What does a binder do with a tryptophan lying exposed on a target's surface? That large aromatic side chain is the most distinctive feature of the site we study today, on 2-C-methyl-D-erythritol 2,4-cyclodiphosphate synthase from Deltaproteobacteria, an enzyme of the isoprenoid precursor pathway. Around it lie more aromatic residues, a polar loop and a helix crowded with charge. Structures and outcomes alike are computed here, not measured: likely, but unverified.

The target's sequence is: MLDNLRIGLGTDAHAFGEASGPIWVGGVQVEHSRNLDGHSDADVLVHALVDALLGALNMGDIGEHFPSSDPQWKGAPSLDFLAWTRDQLEKRGAKILSVDSAIMAQEPRMKPYIGSIRQKLSECLRIEASRVSVKSTTTDYLGFVGRKEGIAAQAVCLLALPEAKKS

The binder, an 82-residue miniprotein, starts as: SAERERRRKALARELYEELVELERQGGSIGELKEFMRERARGMSREDARLFISDVIDNAFEARDKSMFVALLKIQRALEAEQ

Modelled complex:
């Protein structure tokens, strides 16, 4: 029976800022000439992943209520959000079966960082790296990503929940 | 056990409410951290982690954005000390 499976989807985008880099993507420092605009570390991939996991748990959209541009988030590292999300999974007995994700960036080139990103995310979630897939693409110079105005990310997860409890 | 979990969550809610009052009175993030450290005194490493996580849950449920961020920072700082 597959009634205990849950799919989650998350997306996020951040504009490049006026200051010099580096930027944070997937918990990894990535070389770039410009930073990302926002009051948090603006980690687009971690934010997308948090929303995917919370969505699969039906816990709402934390990104909408806690946007990176909000001054109240100043200095909050995105990996702490991810660790808190992992704790939500543990408290509910949920298991992460698979994570897939894509980083959409015209620049910087993400390929040199993919391995490190996979490792960082799997370590934070306390799951095997083989369960975490990270890829990148440009948009062939189309749209805000292609015009180098910012970057975006998508994440999808598949969870297995234990038997549901009635309230 | 379910009773042990209920006690932990009750203590976490009580601590969350005390932290909110301390912040309202002008308490710094460092003072909040020290207050949390005292209330977790004597717990095992794993019990303290779950307790602190339950305190953070209260801020999330209340949509208390500033406290949620502060508590995430405090959790990281306390874990780094272990």
């Amino acid at each position: 029976m597959l009634d205990n499976l849950r799919i989650g989807l998350g997306t996020d985008a951040h504009a490049f800022g006026e200051a010099s880099g580096p930027i944070w993507v997937g918990g990894v420092q990535v070389e770039h000439s410009r930073n990302l605009d926002g009051h948090s570390d603006a980690d687009v991939l971690v934010h997308a992943l948090v929303d995917a996991l919370l969505g699969a748990l039906n816990m709402g959209d934390i990104g909408e209520h806690f946007p990176s541009s909000d001054p109240q988030w100043k200095g909050a590292p995105s990996l702490d959000f991810l660790a808190w999300t992992r704790d939500q999974l543990e408290k509910r007995g949920a298991k992460i079966l698979s994570v897939d994700s894509a980083i959409m960036a015209q620049e910087p080139r993400m390929k040199p960082y993919i391995g490190s990103i996979r490792q960082k995310l799997s370590e934070c979630l306390r799951i095997e790296a083989s369960r975490v897939s990270v890829k990148s693409t440009t948009t062939d110079y189309l749209g805000f990503v292609g015009r180098k105005e910012g970057i975006a990310a998508q994440a999808v997860c598949l969870l297995a929940l234990p038997e549901a409890k009635k309230s | 056990s379910a009773e042990r979990e209920r006690r932990r969550k009750a203590l976490a809610r009580e601590l969350y409410e005390e932290l909110v009052e301390l912040e309202r009175q002008g308490g710094s993030i460092g003072e909040l951290k020290e207050f949390m450290r005292e209330r977790a005194r004597g717990m095992s490493r794993e019990d303290a982690r779950l307790f602190i996580s339950d305190v953070i849950d209260n801020a999330f449920e209340a949509r208390d954005k500033s406290m949620f961020v502060a508590l995430l920072k405090i959790q990281r700082a306390l874990e780094a000390e272990q």

The target's tryptophan is Trp84. In the starting model, the binder's Ile56, Phe60, Phe68 and Leu72 all rest against it, and the binder's Asp57 hydrogen-bonds to it. Asp57 also joins Asp54 in salt bridges to the target's Lys91. This design is our first reference. We change it, ask what happens, and keep only what is predicted to help.

Could L50F cost the binder some of its grip on the target? Leu50 sits on the binder's third helix and makes only slight contact with the target's Lys91. No, the grip is predicted to tighten. Phe50 now lies against both Glu90 and Lys91 of the target, and the neighboring Ser53 gains a hydrogen bond to the target's Gln88. The likely reason is size: the larger aromatic ring covers more surface. The mutation stays, and this candidate becomes the reference.

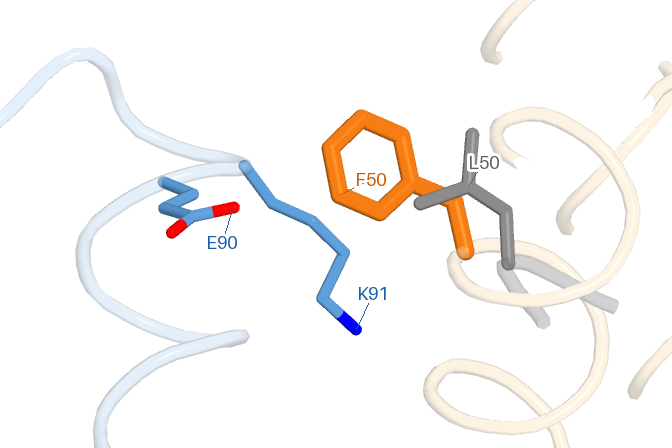
Close-up of L50F, with the old side chain in gray, the new one in orange and the target's Glu90 and Lys91 in blue. Only one of the repeated predictions is pictured each time, with dashes for its possible hydrogen bonds; the text counts only contacts that most of the models share.

I'm planning to introduce K65R. What happens to binding? Lys65 is on the binder's fourth helix, touching the target's Phe66 and Gln72 and forming a salt bridge with Asp70. Binding is predicted to decrease. Arg65 keeps the salt bridge but leaves Phe66 for Trp73, and the whole pose shifts. Elsewhere, the binder's Arg49 loses its salt bridge with the target's Asp87, while Glu79 gains one with Arg126. The charge at 65 is unchanged, so charge alone can't explain the drop. Lys65 stays in the reference.

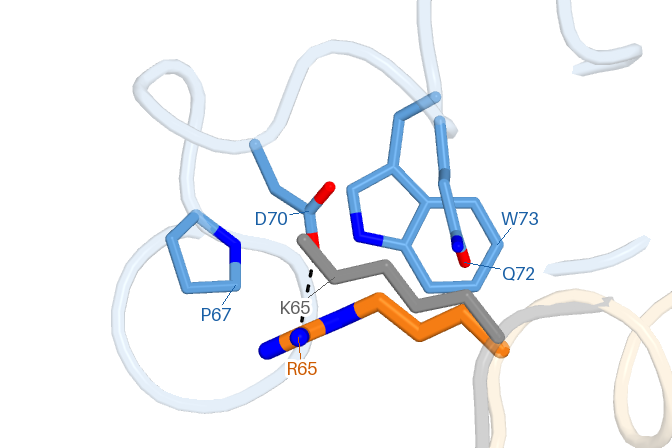
Close-up of K65R, the old binder laid onto the new pose, with the target's Pro67, Asp70, Gln72 and Trp73.

What is the expected binding outcome of R49E, S66E and F68L together? In the reference, Arg49 forms salt bridges with the target's Asp87 and Glu90. Ser66 only grazes Gln72, and Phe68 nestles among Phe66, Trp73, Phe81 and Trp84. Probably severely diminished binding. The model can't place this candidate reliably, so there are no new contacts to read. R49E probably hurts by setting a negative charge near two acidic residues, but the three mutations can't be separated. The reference stands.

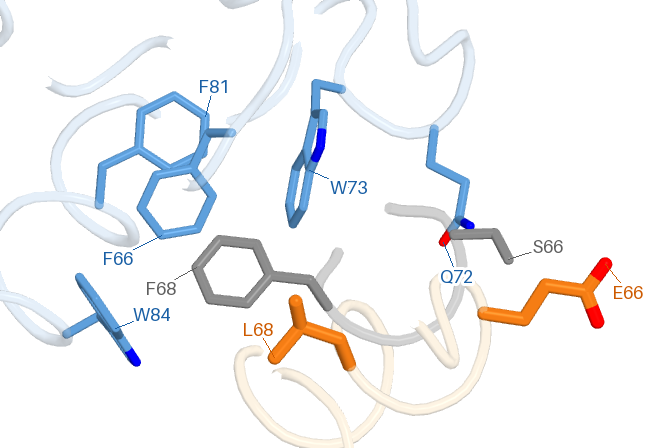
Close-up of S66E and F68L, with the target's Phe66, Gln72, Trp73, Phe81 and Trp84.

Is binding better after S53I and D57N, or not? Both residues are on helix three. Ser53 lies against the target's Asp87 and Lys91 and hydrogen-bonds to Gln88 and Lys91. Asp57 hydrogen-bonds to Trp84 and Gln88 and forms a salt bridge with Lys91. Not better; it's predicted to be worse. Ile53 still touches Asp87 and Lys91 but has no hydrogen bonds, and Asn57 keeps its own while losing the salt bridge. That fits the chemistry: isoleucine's side chain is nonpolar, and asparagine is neutral. Which mutation matters more, this pair can't say. Neither is kept.

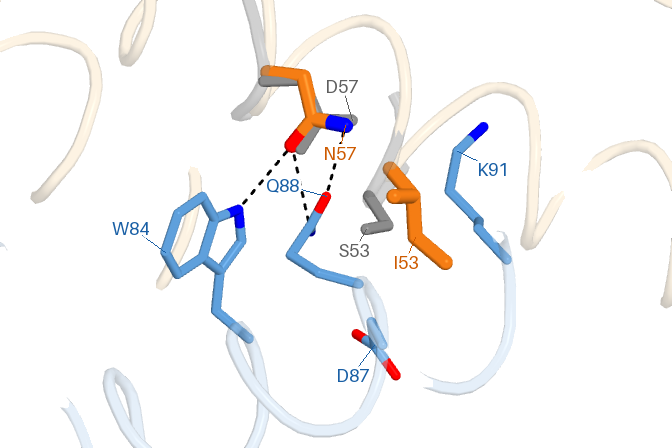
Close-up of S53I and D57N, with the target's Trp84, Asp87, Gln88 and Lys91.

Is F50D with E79R an upgrade? Phe50 covers the target's Glu90 and Lys91, while Glu79, on helix four, sits near Asp87, negative beside negative. No, a steep downgrade, by prediction. No dependable pose emerges. Swapping a broad ring for a small acid near Glu90 is a plausible cause, but E79R came along too, so its own effect stays hidden. The reference is unchanged.

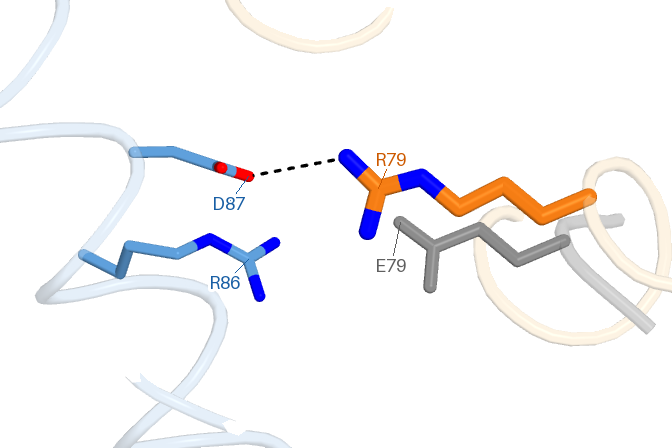
Close-up of E79R, with the target's Arg86 and Asp87.

Does the trio F50G, K65R and S66G make the binder–target association less stable? Phe50 and Lys65 have the contacts we've already met, and Ser66 only brushes Gln72. Yes, the association is predicted to become far less stable, again without a trustworthy pose. Glycine has no side chain to cover anything, which may explain part of the loss at 50. The shares of the three mutations remain unknown, and none is carried forward.

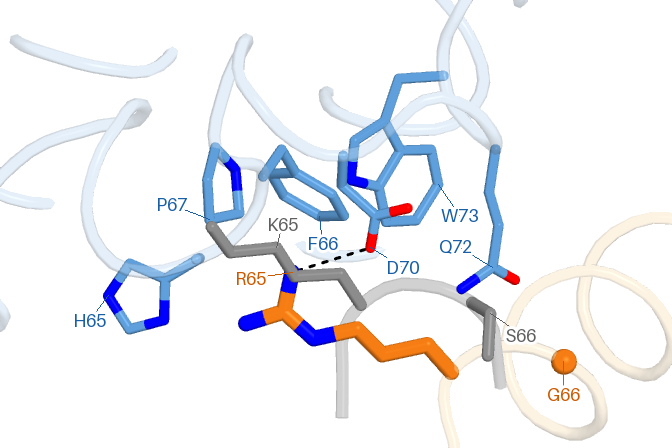
Close-up of K65R and S66G, with the target's His65, Phe66, Pro67, Asp70, Gln72 and Trp73.

Could A48S, K65R and V69Q cost the binder some of its grip? Ala48 has no steady contact with the target. Lys65 bridges to Asp70, and Val69, on helix four, rests on Trp73. Yes, the grip is predicted to loosen. Ser48 still touches nothing steadily. Gln69 stays on Trp73 and adds a hydrogen bond to the backbone of Gln72, yet the binder's Arg49 loses its salt bridges with Asp87 and Glu90. K65R was already predicted to hurt alone, so the decline can't be pinned on V69Q. The reference holds.

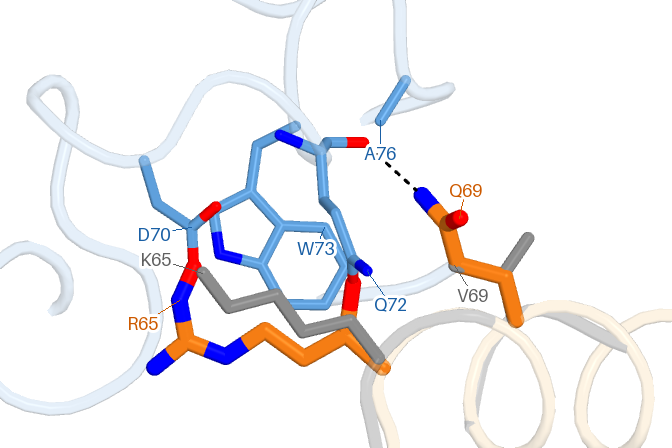
Close-up of K65R and V69Q, the old binder laid onto the new pose, with the target's Asp70, Gln72, Trp73 and Ala76.

I'm planning to introduce S53I, this time alone. What happens to binding? Ser53 again starts with its hydrogen bonds to the target's Gln88 and Lys91. Binding is predicted to decrease. Ile53 still leans on Asp87 and Lys91, but both hydrogen bonds vanish. Losing polarity beside polar and charged neighbors is the likely reason, and here no second mutation shares the blame. Ser53 stays.

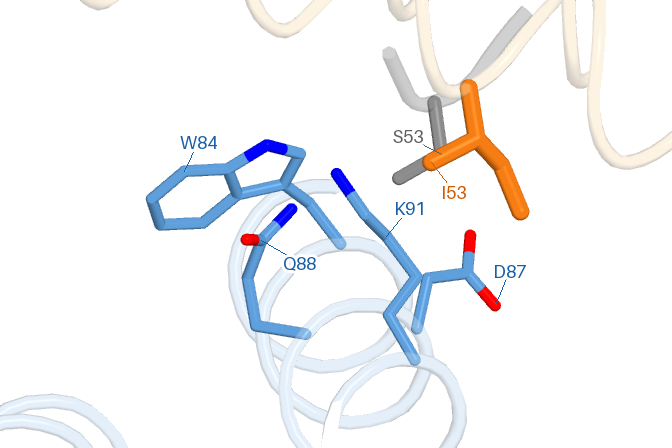
Close-up of S53I, with the target's Trp84, Asp87, Gln88 and Lys91.

What is the expected binding outcome of E46R with F50L? Glu46, on helix three, has no steady target contact; Phe50 covers Glu90 and Lys91. Probably diminished binding. Arg46 finds no steady partner either, and Leu50 barely reaches Lys91. That agrees with the first comparison, where phenylalanine was favored over leucine, and smaller size is the likely reason. The reference keeps Glu46 and Phe50.

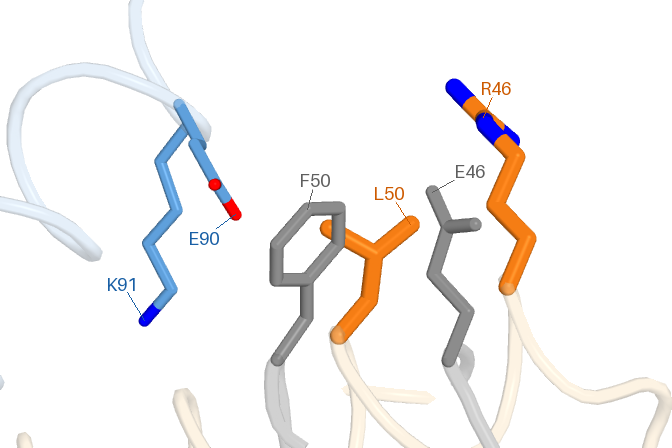
Close-up of E46R and F50L, with the target's Glu90 and Lys91.

Is binding better after F60V, K65R and E79R, or not? Phe60, on helix three, touches the target's Met59, Phe66 and Trp84. Lys65 has its salt bridge with Asp70, and Glu79 sits near Asp87. Better, and by a wide margin, the model predicts. The pose shifts. Val60 meets His65, Phe66 and Trp84. Arg65 gives up Asp70, but its side chain hydrogen-bonds to the backbone of Gln72 and Lys74, and its own backbone bonds to Gln72. Arg79 lies along the target's Arg126 despite the matching charge. K65R alone was predicted to hurt, so the gain depends on the company it keeps; perhaps the smaller valine helps the new pose fit. All three mutations enter the reference.

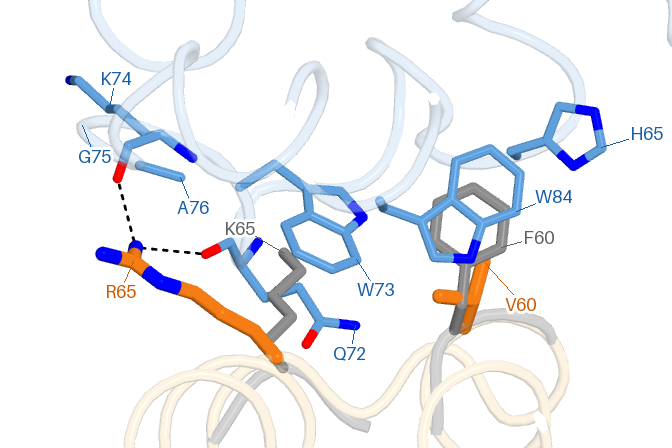
Close-up of F60V and K65R, the old binder laid onto the new pose, with the target's His65, Gln72, Trp73, Lys74, Gly75, Ala76 and Trp84.

Is the set E46D, F50D and D57N an upgrade? Glu46 still touches nothing steadily, Phe50 covers Glu90 and Lys91, and Asp57 holds Trp84, Gln88 and Lys91. No, a large downgrade, as predicted. Asp50 hardly reaches Lys91. Asn57 keeps only its hydrogen bond to Trp84. Arg63, in the binder's loop, gains a salt bridge with the target's Asp70, which evidently doesn't compensate. Lost aromatic cover and lost charge are both likely contributors, in unknown proportion. The reference stays put.

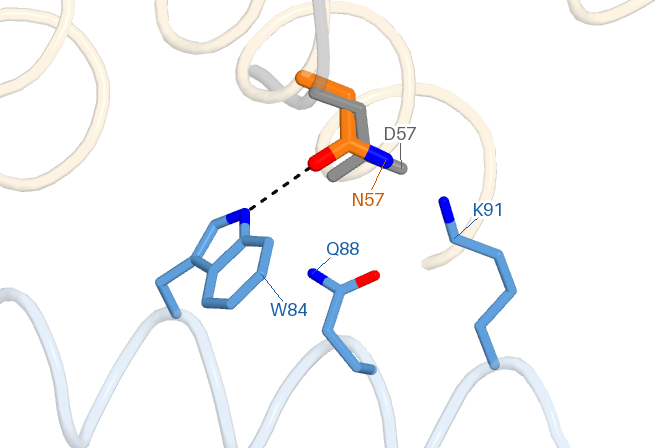
Close-up of D57N, with the target's Trp84, Gln88 and Lys91.

Does combining F50W, D57H and R79T make the association less stable? The old residues cover Glu90 and Lys91, bridge to Lys91, and lie along Arg126, in that order. Yes, much less stable, by prediction, and the pose can't be trusted. Histidine is a poor stand-in for aspartate's negative charge, which may matter opposite Lys91. Whether tryptophan would suit position 50 by itself remains open. Nothing is kept.

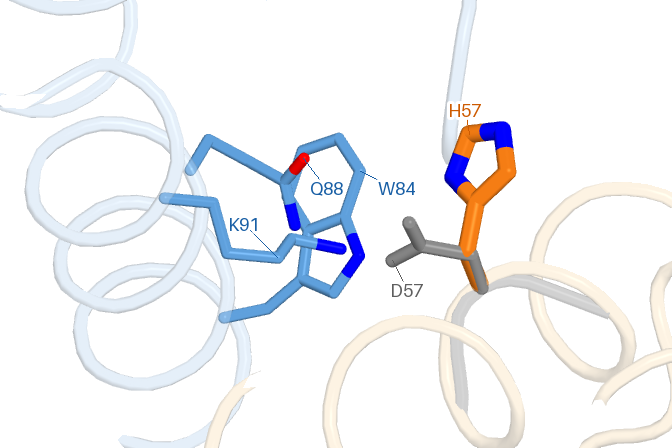
Close-up of D57H, the variant laid onto the earlier design's pose, with the target's Trp84, Gln88 and Lys91.

Could S53I cost the binder some of its grip now that the reference has changed? Ser53 still touches the target's Asp87 and Lys91, with a hydrogen bond to Lys91. Yes, the grip is predicted to loosen here too. Ile53 keeps the touch and loses the hydrogen bond, so lost polarity remains the likely reason. Serine stays.

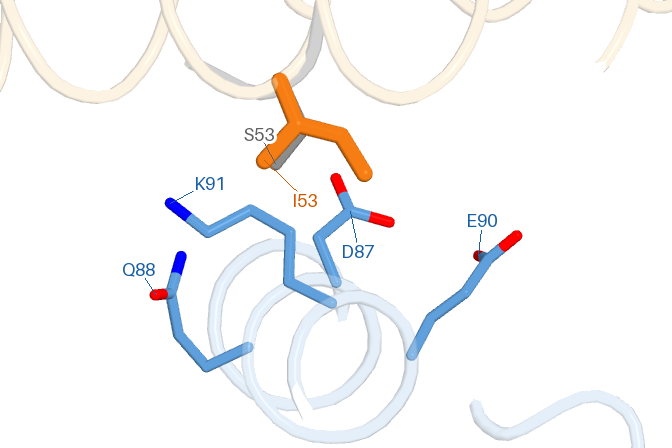
Close-up of S53I in the newer reference, with the target's Asp87, Gln88, Glu90 and Lys91.

I'm planning to introduce D64N and R65K. What happens to binding? Asp64, in the loop before helix four, only skims Gln72. Arg65 touches Gln72, Trp73 and Ala76 and bonds to the loop's backbone. Binding is predicted to increase. Lys65 keeps those touches and its side-chain hydrogen bond to the backbone of Lys74, though not the one to Gln72's backbone. Asn64 still makes only light contact, and the binder's Gln75 gains a hydrogen bond to Arg86. These contacts don't really explain the gain. Both mutations join the reference.

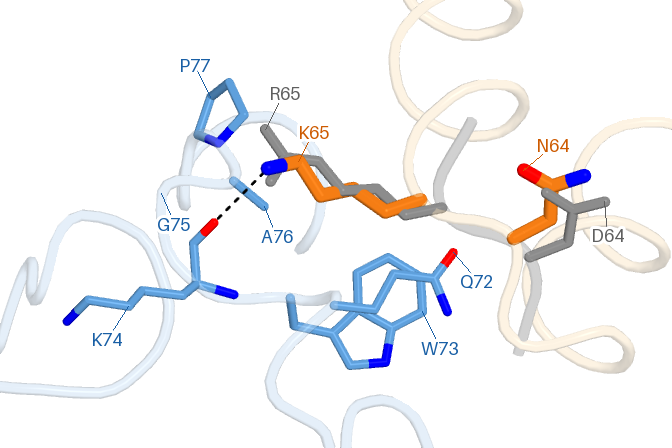
Close-up of D64N and R65K, with the target's Gln72, Trp73, Lys74, Gly75, Ala76 and Pro77.

What is the expected binding outcome of S53N, R63L and F68K? Ser53 bonds to Lys91. Arg63 touches Pro67, and its backbone bonds to Gln72. Phe68 sits among Phe66, Trp73, Asp80, Phe81 and Trp84. Probably severely diminished binding, with no reliable pose. Putting a charged lysine in place of a ring amid so many aromatics is a likely culprit, though not an isolated one. The reference is retained.

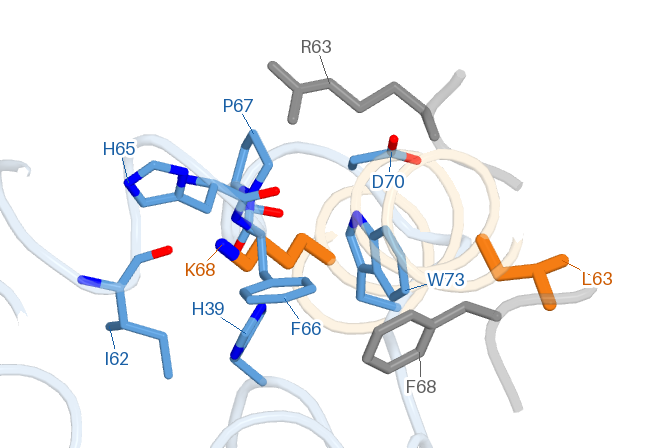
Close-up of R63L and F68K, the variant laid onto the earlier design's pose, with the target's His39, Ile62, His65, Phe66, Pro67, Asp70 and Trp73.

Is binding better after F50M, N64D and R79L, or not? Phe50 covers Glu90 and Lys91, Asn64 skims Gln72 and Trp73, and Arg79 lies along Arg126. Not better; it's predicted to be far worse. Met50 touches Lys91 but no longer Glu90, Asp64 behaves much as Asn64 did, and Leu79 barely meets Arg126. Reduced cover at 50 and 79 may be to blame, but the shares are unresolved. The reference remains as it was.

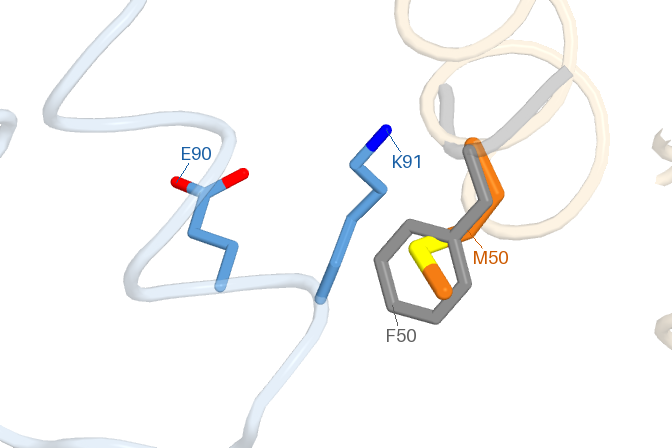
Close-up of F50M, with the target's Glu90 and Lys91.

So the best design is the one carrying L50F, F60V, D64N and E79R, with lysine back at position 65. It is predicted to bind far better than the start: SAERERRRKALARELYEELVELERQGGSIGELKEFMRERARGMSREDARFFISDVIDNAVEARNKSMFVALLKIQRALRAEQ

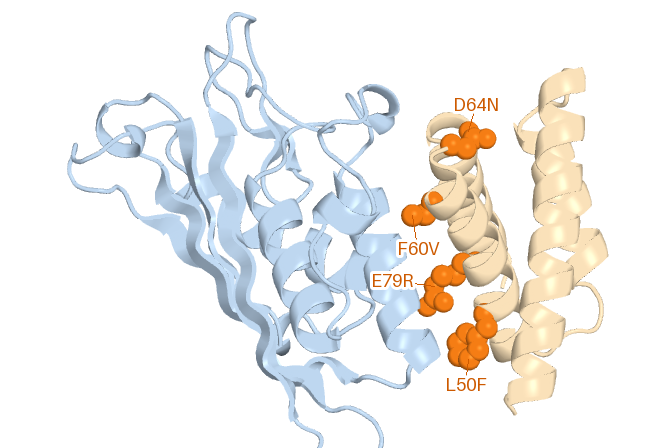
The whole final complex, target in pale blue and binder in pale orange, with the side chains that differ from the start shown as orange spheres.

What, then, does this target want from a binder? Around Trp84, the predictions favor an aromatic at 68, reaching Phe66, Trp73 and Phe81 as well; leucine and lysine there both accompanied large losses, always with other mutations. Val60 serves the same patch, though its benefit was never isolated. Toward Glu90 and Lys91, they favor phenylalanine at 50: it beat leucine in a clean comparison, and no replacement, in any combination, did better. Position 53 wants a small polar residue, and isoleucine is the clearest thing to avoid, predicted worse alone in two different references. Asp54 and Asp57 supply negative charge for Lys91; 54 was never varied, and 57 never alone. Arg49 offers positive charge to Glu90, so an acid there looks unwise.

Along the loop from Gln72 to Ala76, position 65 wants a long, positively charged side chain. Lysine is favored, though arginine did well in one combination. At 79, arginine is the tentative choice, even beside the target's Arg126. Leu72, Gln75 and Arg76 also make contacts in the final model, the last a salt bridge with Asp80, but they were never changed, so their worth is inferred from contacts alone.